# Fitting a nanobody to a DsrE/DsrF-like protein

A tryptophan, the only one in the target chain, marks this site on a DsrE/DsrF-like family protein from Methanoregulaceae. It belongs to a hydrophobic patch spanning strands and a helix, with charged residues around the edge.

Target sequence: MRRTLTVTWRPRTSDPPPCAVCSDSGLAFLELLSSVIPVLERDGIGVVFGKELSGPDISTDDRGFFLNDRPLEDLLRECDRAQFICHSSRCQAFVPAVEIVRDEQGARCIRAPEMLFRKAILLSLE

Starting nanobody: EVQLLESGGGEVQPGGSLRLSCAASGFTLRIFVMSWYRQAPGKQREWVSIINFEGNTKYAESVKGRFTISRDNAKNTLYLQMSSLRAEDTAVYYCARGKGHDSLDPDEPPAYWGQGTLVTVKP

Backbone model:
Amino acid sequence: MRRTLTVTWRPRTSDPPPCAVCSDSGLAFLELLSSVIPVLERDGIGVVFGKELSGPDISTDDRGFFLNDRPLEDLLRECDRAQFICHSSRCQAFVPAVEIVRDEQGARCIRAPEMLFRKAILLSLE
Amino acid sequence: EVQLLESGGGEVQPGGSLRLSCAASGFTLRIFVMSWYRQAPGKQREWVSIINFEGNTKYAESVKGRFTISRDNAKNTLYLQMSSLRAEDTAVYYCARGKGHDSLDPDEPPAYWGQGTLVTVKP
């Protein structure tokens, strides 16, 4: 298990911060992260938050958050699919809990249940 | 529960110094935009200073060179070091947390406010 959670986003100069919101509570990811940080630090896991402004000349078209260099969206989708369990002889099709919505200006926002965000944080530490 | 508790206000002579503290609880201060505002008697609340998650700061013109915003992440506490105080600095000073982590725009209203601490600079 990793001893550091590095949370980054990679803006271009004028880009707004990434949008990620808990679909059940309405809580923004930053609010959730803020409440989780003390727990992680108590368990000996350091949390670094920052934006990556320097680096190689690589396209950074993904405007979402990254947890230990993995896109939050990918972590959420992985956790979402891992929750799918077929308990009977009649399996239902996978229904994604991770949604992409757009605001009135067309900006992307990721929505998922709060528990998936929490699991994504844990997955990033594996 | 987000709470902001200011302290360190009091009476001071012109040219004097004070350090205001704002103890934050219920959130991790270092990842949000934090700011100071003040409200003089009979006047509207005005922005004083702001700091973002990277430590970038901005100041109202009236306090530049005299006030310094800073934070102590280990104590989850925001500070305003005030020096060369003048009678016009007399006000109730408020600690505030922004909605985001990066914007230094003073026109963006904060999400949360403290109760304030009174600073009086004697005439």

All structures and outcomes described here are computed predictions, and none has been checked by experiment. Residues are numbered sequentially along each chain, without an antibody numbering scheme. Every substitution is in the nanobody, and each variant is built on and compared with the working design, the best one so far.

## 1. What does Ile31Leu + His101Ile + Leu104Met do?

Ile31 in CDR1 rests against target Leu33, Ser34, Ile37 and Phe49. In CDR3, His101 hydrogen-bonds to target Trp9 and touches Pro17 and Phe49, while Leu104 has no lasting contact. The combination is predicted to destabilize the complex and is dropped. No reliable pose emerges; losing the ring beside Trp9 may matter, but the three effects cannot be separated.

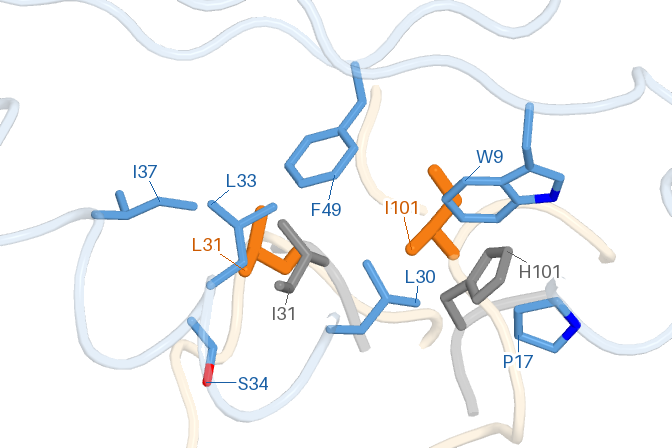
Ile31Leu and His101Ile, with old side chains in gray, new ones in orange, and target residues including Trp9, Ile37 and Phe49 in blue. These views use one predicted model apiece and draw its polar contacts as dashes; the text goes by what most predictions agree on, which may be fewer bonds.

## 2. How does Glu54Gln fare?

Glu54 in CDR2 forms a salt bridge with target Lys51. With glutamine, the modelled interaction gets weaker, so glutamate stays. The variant's placement is uncertain, but glutamine keeps the size and removes the charge, which suggests that attraction to the lysine contributes.

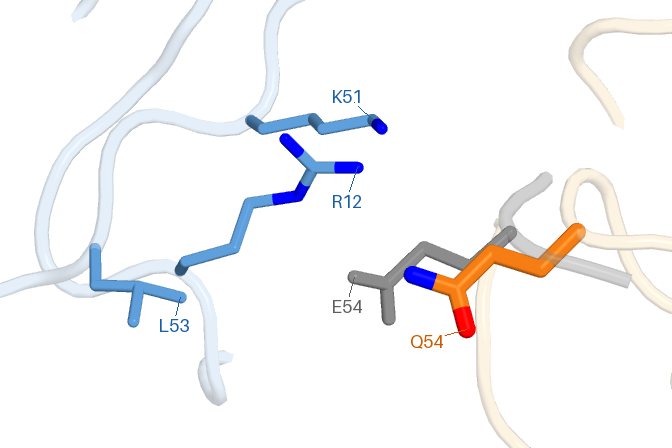
Glu54Gln beside target Arg12, Lys51 and Leu53.

## 3. What follows from Phe32His + Glu54Tyr + His101Leu?

Phe32 in CDR1 lies against target Leu30 and Ser34, Glu54 pairs with target Lys51, and His101 meets target Trp9, Pro17 and Phe49. Replacing all three is expected to hurt badly, and the starting design remains. The model finds no convincing arrangement, perhaps because two ring contacts and a charge pair are disturbed at once.

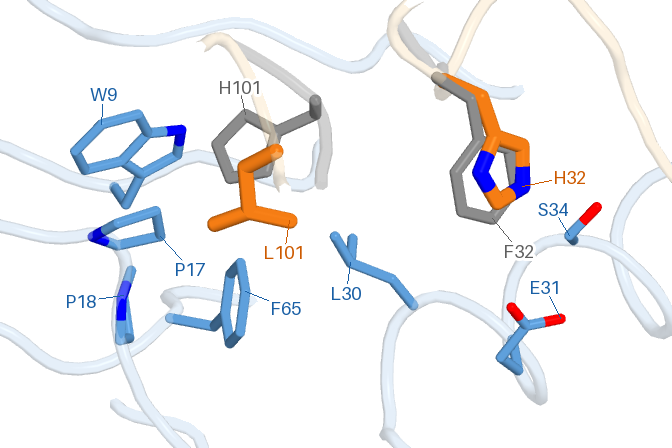
His101Leu and Phe32His, overlaid on the earlier pose near target Trp9, Leu30 and Ser34.

## 4. What happens with Phe27Asn?

Phe27 in CDR1 only grazes Ser34 on the target helix. Asparagine is predicted to stabilize the complex and enters the working design. It hydrogen-bonds to Ser34, likely a better use of this polar spot than a glancing ring. Binder Thr28 also trades its earlier hydrogen bonds with Ser34 for one between their backbones, and binder Tyr112 reaches target Glu31.

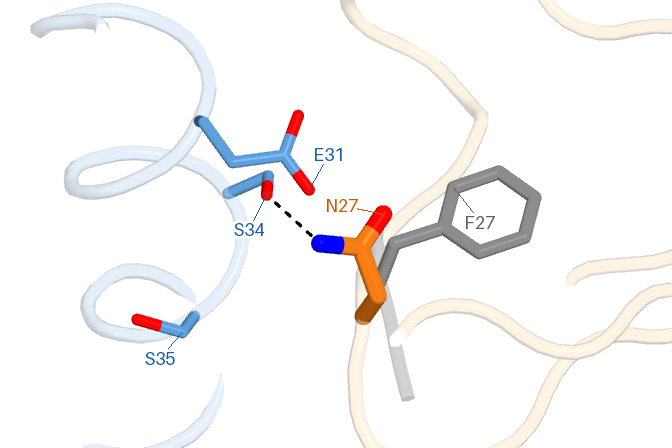
Phe27Asn with target Glu31, Ser34 and Ser35.

## 5. What is the effect of Leu29Phe?

Leu29 sits in CDR1 without a consistent target contact. The modelled interaction gets much weaker, and leucine is kept. With no dependable pose, contacts cannot explain this; the larger ring may disturb the loop in its present surroundings.

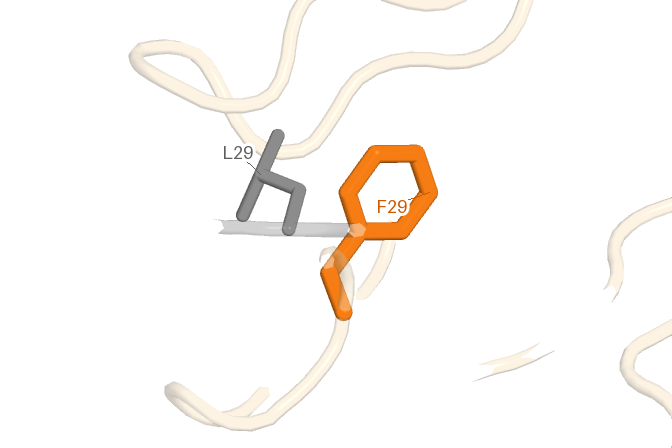
Leu29Phe, with no target residue close enough to show.

## 6. How does His101Phe change things?

His101 now touches target Trp9, Leu30 and Phe49 and hydrogen-bonds to the tryptophan. Phenylalanine is expected to help and is carried forward. It gives up the hydrogen bond but keeps those neighbors and adds target Pro17, Pro18 and Phe65, while binder Ile31 gains target Leu30. A larger, nonpolar ring probably suits this hydrophobic hollow better than the polar imidazole does.

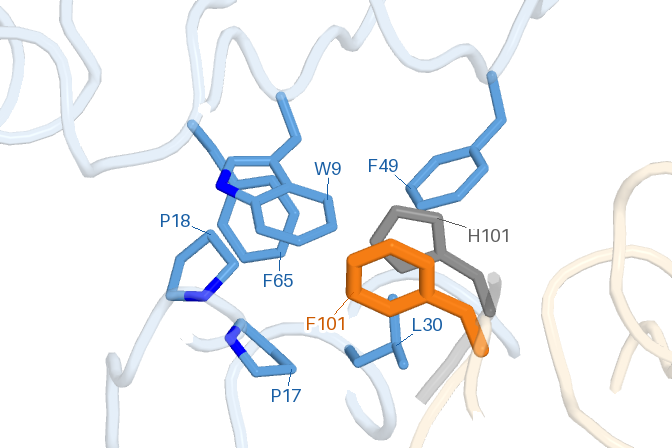
His101Phe among target Trp9, Pro17, Pro18, Leu30, Phe49 and Phe65.

## 7. What comes of Asn27Gln?

Asn27 hydrogen-bonds to target Ser34. When the side chain grows by one carbon, the modelled interaction gets stronger, and Gln27 is adopted. It lies against Ser34 and hydrogen-bonds to both that serine and target Glu31. The extra reach seems to outweigh the loss of binder Tyr112's contact with Glu31.

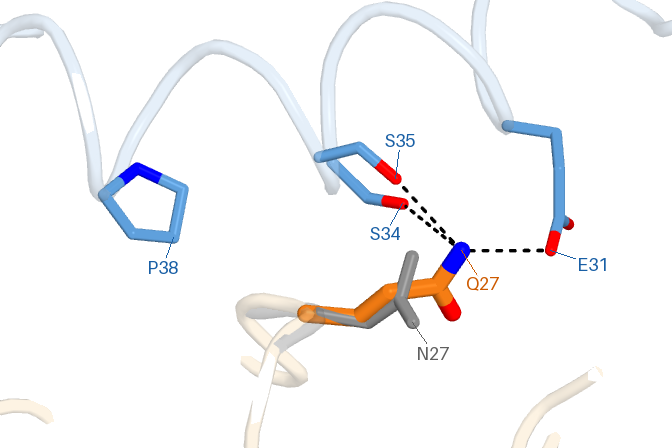
Asn27Gln beside target Glu31, Ser34, Ser35 and Pro38.

## 8. What does Leu29Phe do alongside Gln27?

Leu29 still has no regular partner on the target. The substitution is predicted to destabilize the complex greatly and is set aside. Phe29 finds no partner either, and binder Ile31 loses touch with target Leu30, hinting at an indirect shift in CDR1.

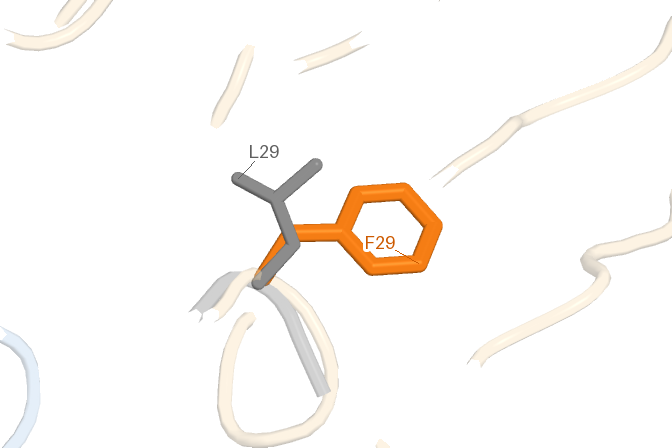
Leu29Phe, with no target residue within drawing distance.

## 9. How does Gln27Phe + Leu29Phe + Arg97Lys turn out?

Gln27 hydrogen-bonds to target Glu31 and Ser34, Leu29 has no persistent contact, and Arg97 in CDR3 forms a salt bridge with Glu31. Together the substitutions are predicted to stabilize the complex, and all three join the working design.

Lys97 preserves the salt bridge, Phe27 merely brushes Ser34, and Phe29 gains no steady contact. Binder Thr28 recovers its original hydrogen bonds, binder Phe32 gains target Glu31, and binder Ile31 loses target Leu33. These contacts do not clearly explain the gain. The new neighbors may accommodate Phe29, which was unfavorable alone, but no single substitution can take the credit.

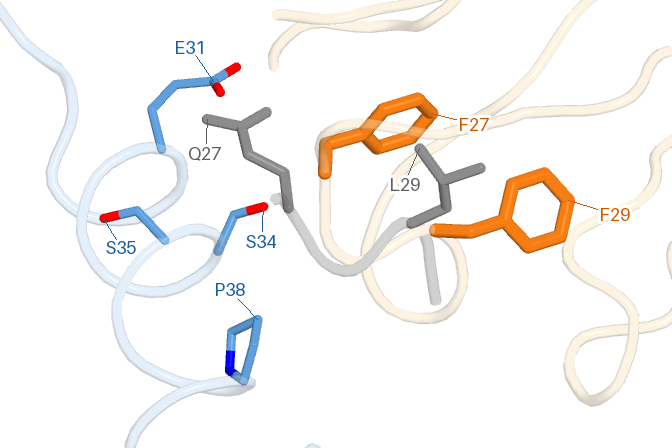
Gln27Phe and Leu29Phe, shown with target Glu31, Ser34, Ser35 and Pro38.

## 10. What happens with Phe32His alone?

Phe32 covers Leu30, Glu31 and Ser34 on the target helix. Histidine is expected to hurt considerably and is not kept. It still meets Leu30 and Ser34, even hydrogen-bonding to the serine, but loses Glu31. The new bond apparently cannot repay the loss of a broad nonpolar face.

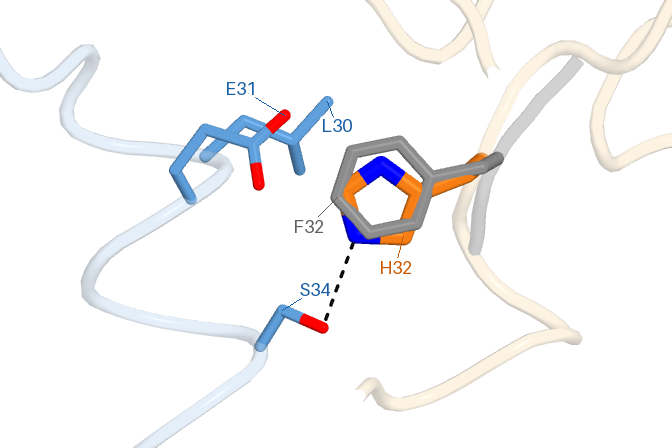
Phe32His against target Leu30, Glu31 and Ser34.

## 11. What does Phe53Met bring?

Phe53 in CDR2 lies along a target strand, over Phe49, Gly50 and Lys51. The modelled interaction becomes far weaker with methionine, so the ring stays. Met53 reaches only Phe49, and binder Phe101 loses its own contact with that residue. A flat ring probably covers the strand at the glycine better than a flexible chain can.

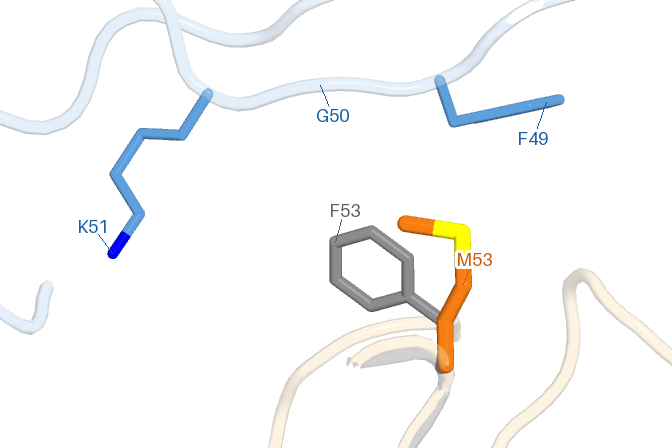
Phe53Met over target Phe49, Gly50 and Lys51.

## 12. How does Arg30Asn + Phe32Tyr + Phe101Asn fare?

Arg30 in CDR1 forms a salt bridge with target Glu41 and a hydrogen bond to the backbone of target Val47. Phe32 rests on the helix, and Phe101 occupies the hollow by target Trp9. This variant is predicted to destabilize the complex severely and is discarded. It yields no trustworthy pose. Lost charge and lost hydrophobic packing are both plausible causes, and the tyrosine's share is unknown.

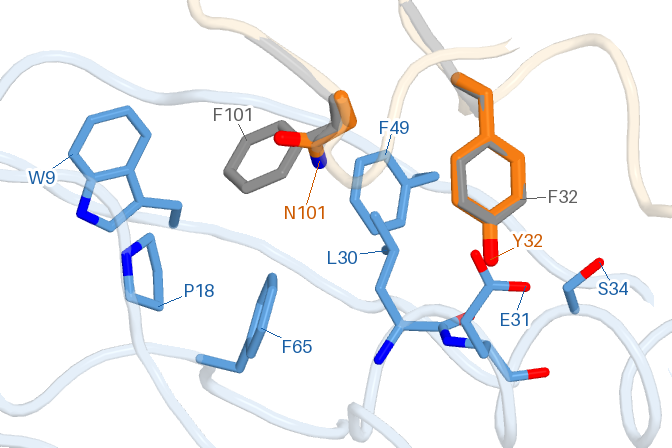
Phe101Asn and Phe32Tyr, overlaid on the earlier pose near target Trp9, Leu30, Ser34 and Phe49.

## 13. What is the effect of Phe32Met?

Phe32 contacts target Leu30, Glu31 and Ser34. Methionine is expected to hurt a great deal, leaving the working design unchanged. The variant cannot be placed with confidence. Taken with the histidine result, this suggests that the position needs a side chain both aromatic and nonpolar.

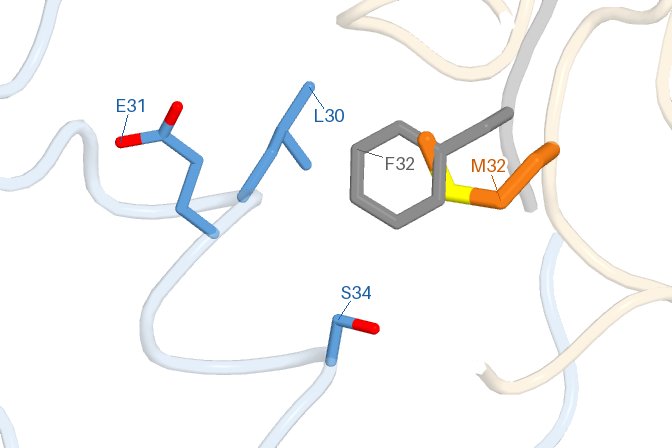
Phe32Met near target Leu30, Glu31 and Ser34.

## 14. What follows from Phe101Met?

Phe101 nestles among target Trp9, Pro18, Leu30, Phe49 and Phe65. The modelled interaction weakens, and phenylalanine is retained. Methionine misses Pro18 and Phe65, while binder Phe53 loses target Gly50. Although hydrophobic, the slimmer chain seems to fill the hollow less completely.

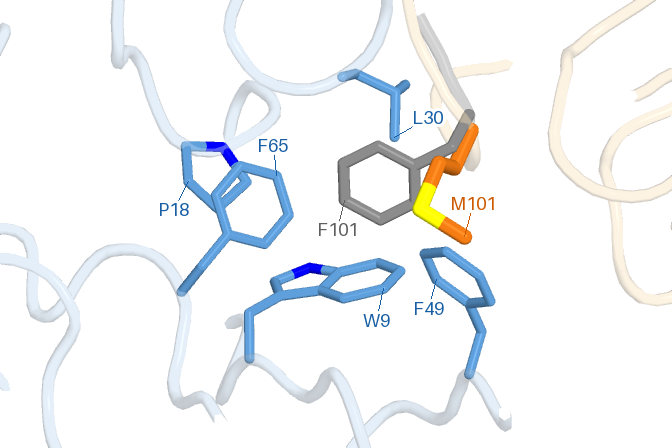
Phe101Met among target Trp9, Pro18, Leu30, Phe49 and Phe65.

## 15. How does Glu54Trp turn out?

In the working design, Glu54 leans on target Lys51 without the earlier salt bridge. Tryptophan is predicted to destabilize the complex markedly and is rejected. No pose is reliable enough to show why. Bulk may contribute, and, like glutamine, tryptophan removes a negative charge near the lysine.

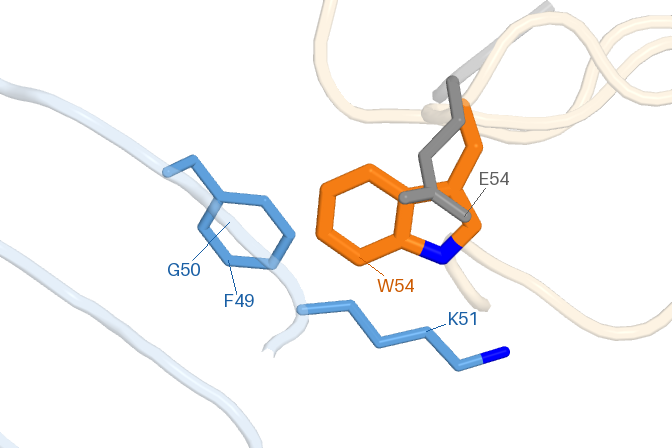
Glu54Trp, overlaid on the earlier pose beside target Phe49, Gly50 and Lys51.

## 16. What does Thr28Phe + Gly100Met + Asp102Ile do?

Thr28 in CDR1 hydrogen-bonds with target Ser34 and touches Ile37. In CDR3, Gly100 skims target Leu30, while Asp102 meets target Trp9 and forms a salt bridge with Lys51. The set is expected to hurt substantially and is not adopted. Its pose is unresolved; lost polar bonds or crowding by three larger side chains could be responsible.

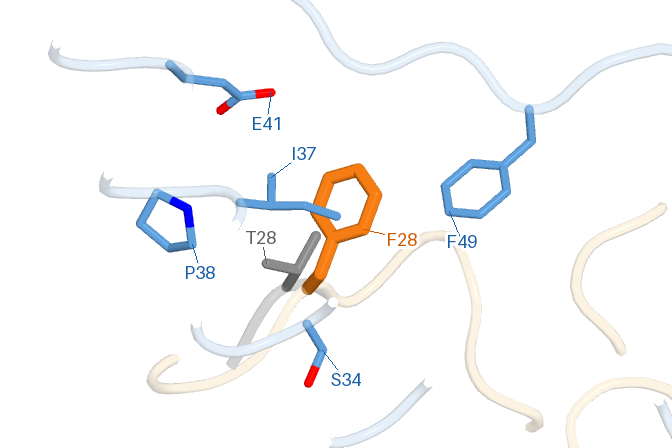
Thr28Phe with target Ser34, Ile37, Pro38, Glu41 and Phe49.

## 17. What comes of Lys99Phe?

Lys99 in CDR3 makes only faint contact with target Leu30. The modelled interaction stays about the same, so lysine remains. Phenylalanine just grazes target Leu30 and Glu31, probably too lightly for its chemistry to matter.

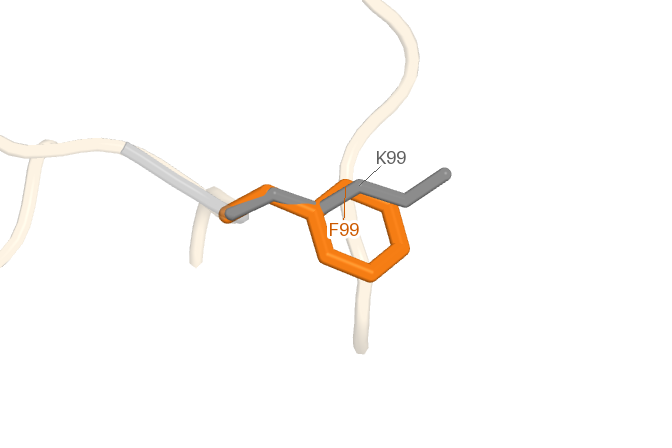
Lys99Phe, with no target residue near enough to be drawn.

## Which design comes out ahead?

Variant 9 is the best overall, differing from the start by Leu29Phe + Arg97Lys + His101Phe. Its modelled interaction is far stronger than the starting nanobody's, and its interface is predicted with confidence.

Final nanobody: EVQLLESGGGEVQPGGSLRLSCAASGFTFRIFVMSWYRQAPGKQREWVSIINFEGNTKYAESVKGRFTISRDNAKNTLYLQMSSLRAEDTAVYYCAKGKGFDSLDPDEPPAYWGQGTLVTVKP

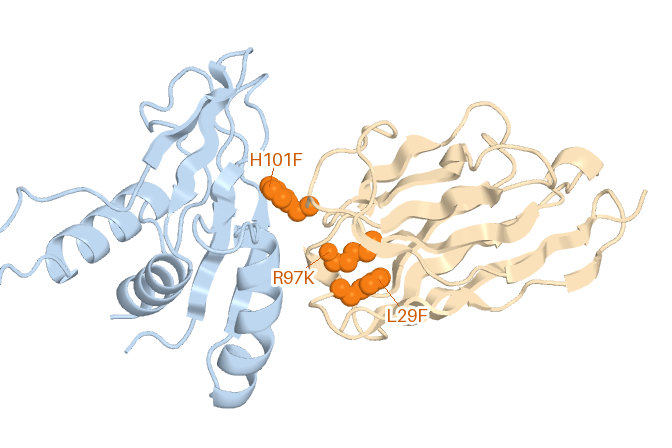
The final complex, with the target in pale blue, the nanobody in pale orange, and side chains that differ from the start as orange spheres.

## What does this target want from a binder?

The predictions favor a nonpolar aromatic ring from each binder loop: Phe32 on the target helix, Phe53 along the strand, and Phe101 in the hollow beside target Trp9. Binder Ile31 adds aliphatic packing between helix and strand.

Around this core, the favored design matches polar groups. Binder Arg30 pairs with target Glu41, Lys97 with target Glu31, and Asp102 with target Lys51, while Thr28 hydrogen-bonds to target Ser34. None of these four binder residues is varied alone, so their individual worth is uncertain. At binder position 54, also beside Lys51, glutamate is preferred to glutamine or tryptophan.

Other binder positions depend on context. An amide at 27 is predicted to help while 29 is leucine, yet the best design has phenylalanine at both, together with Lys97. The predictions argue against introducing Phe29 alone beside an amide at 27, removing the charge at 54, or trading the core phenylalanines for flexible or polar side chains, even when the trade offers a hydrogen bond.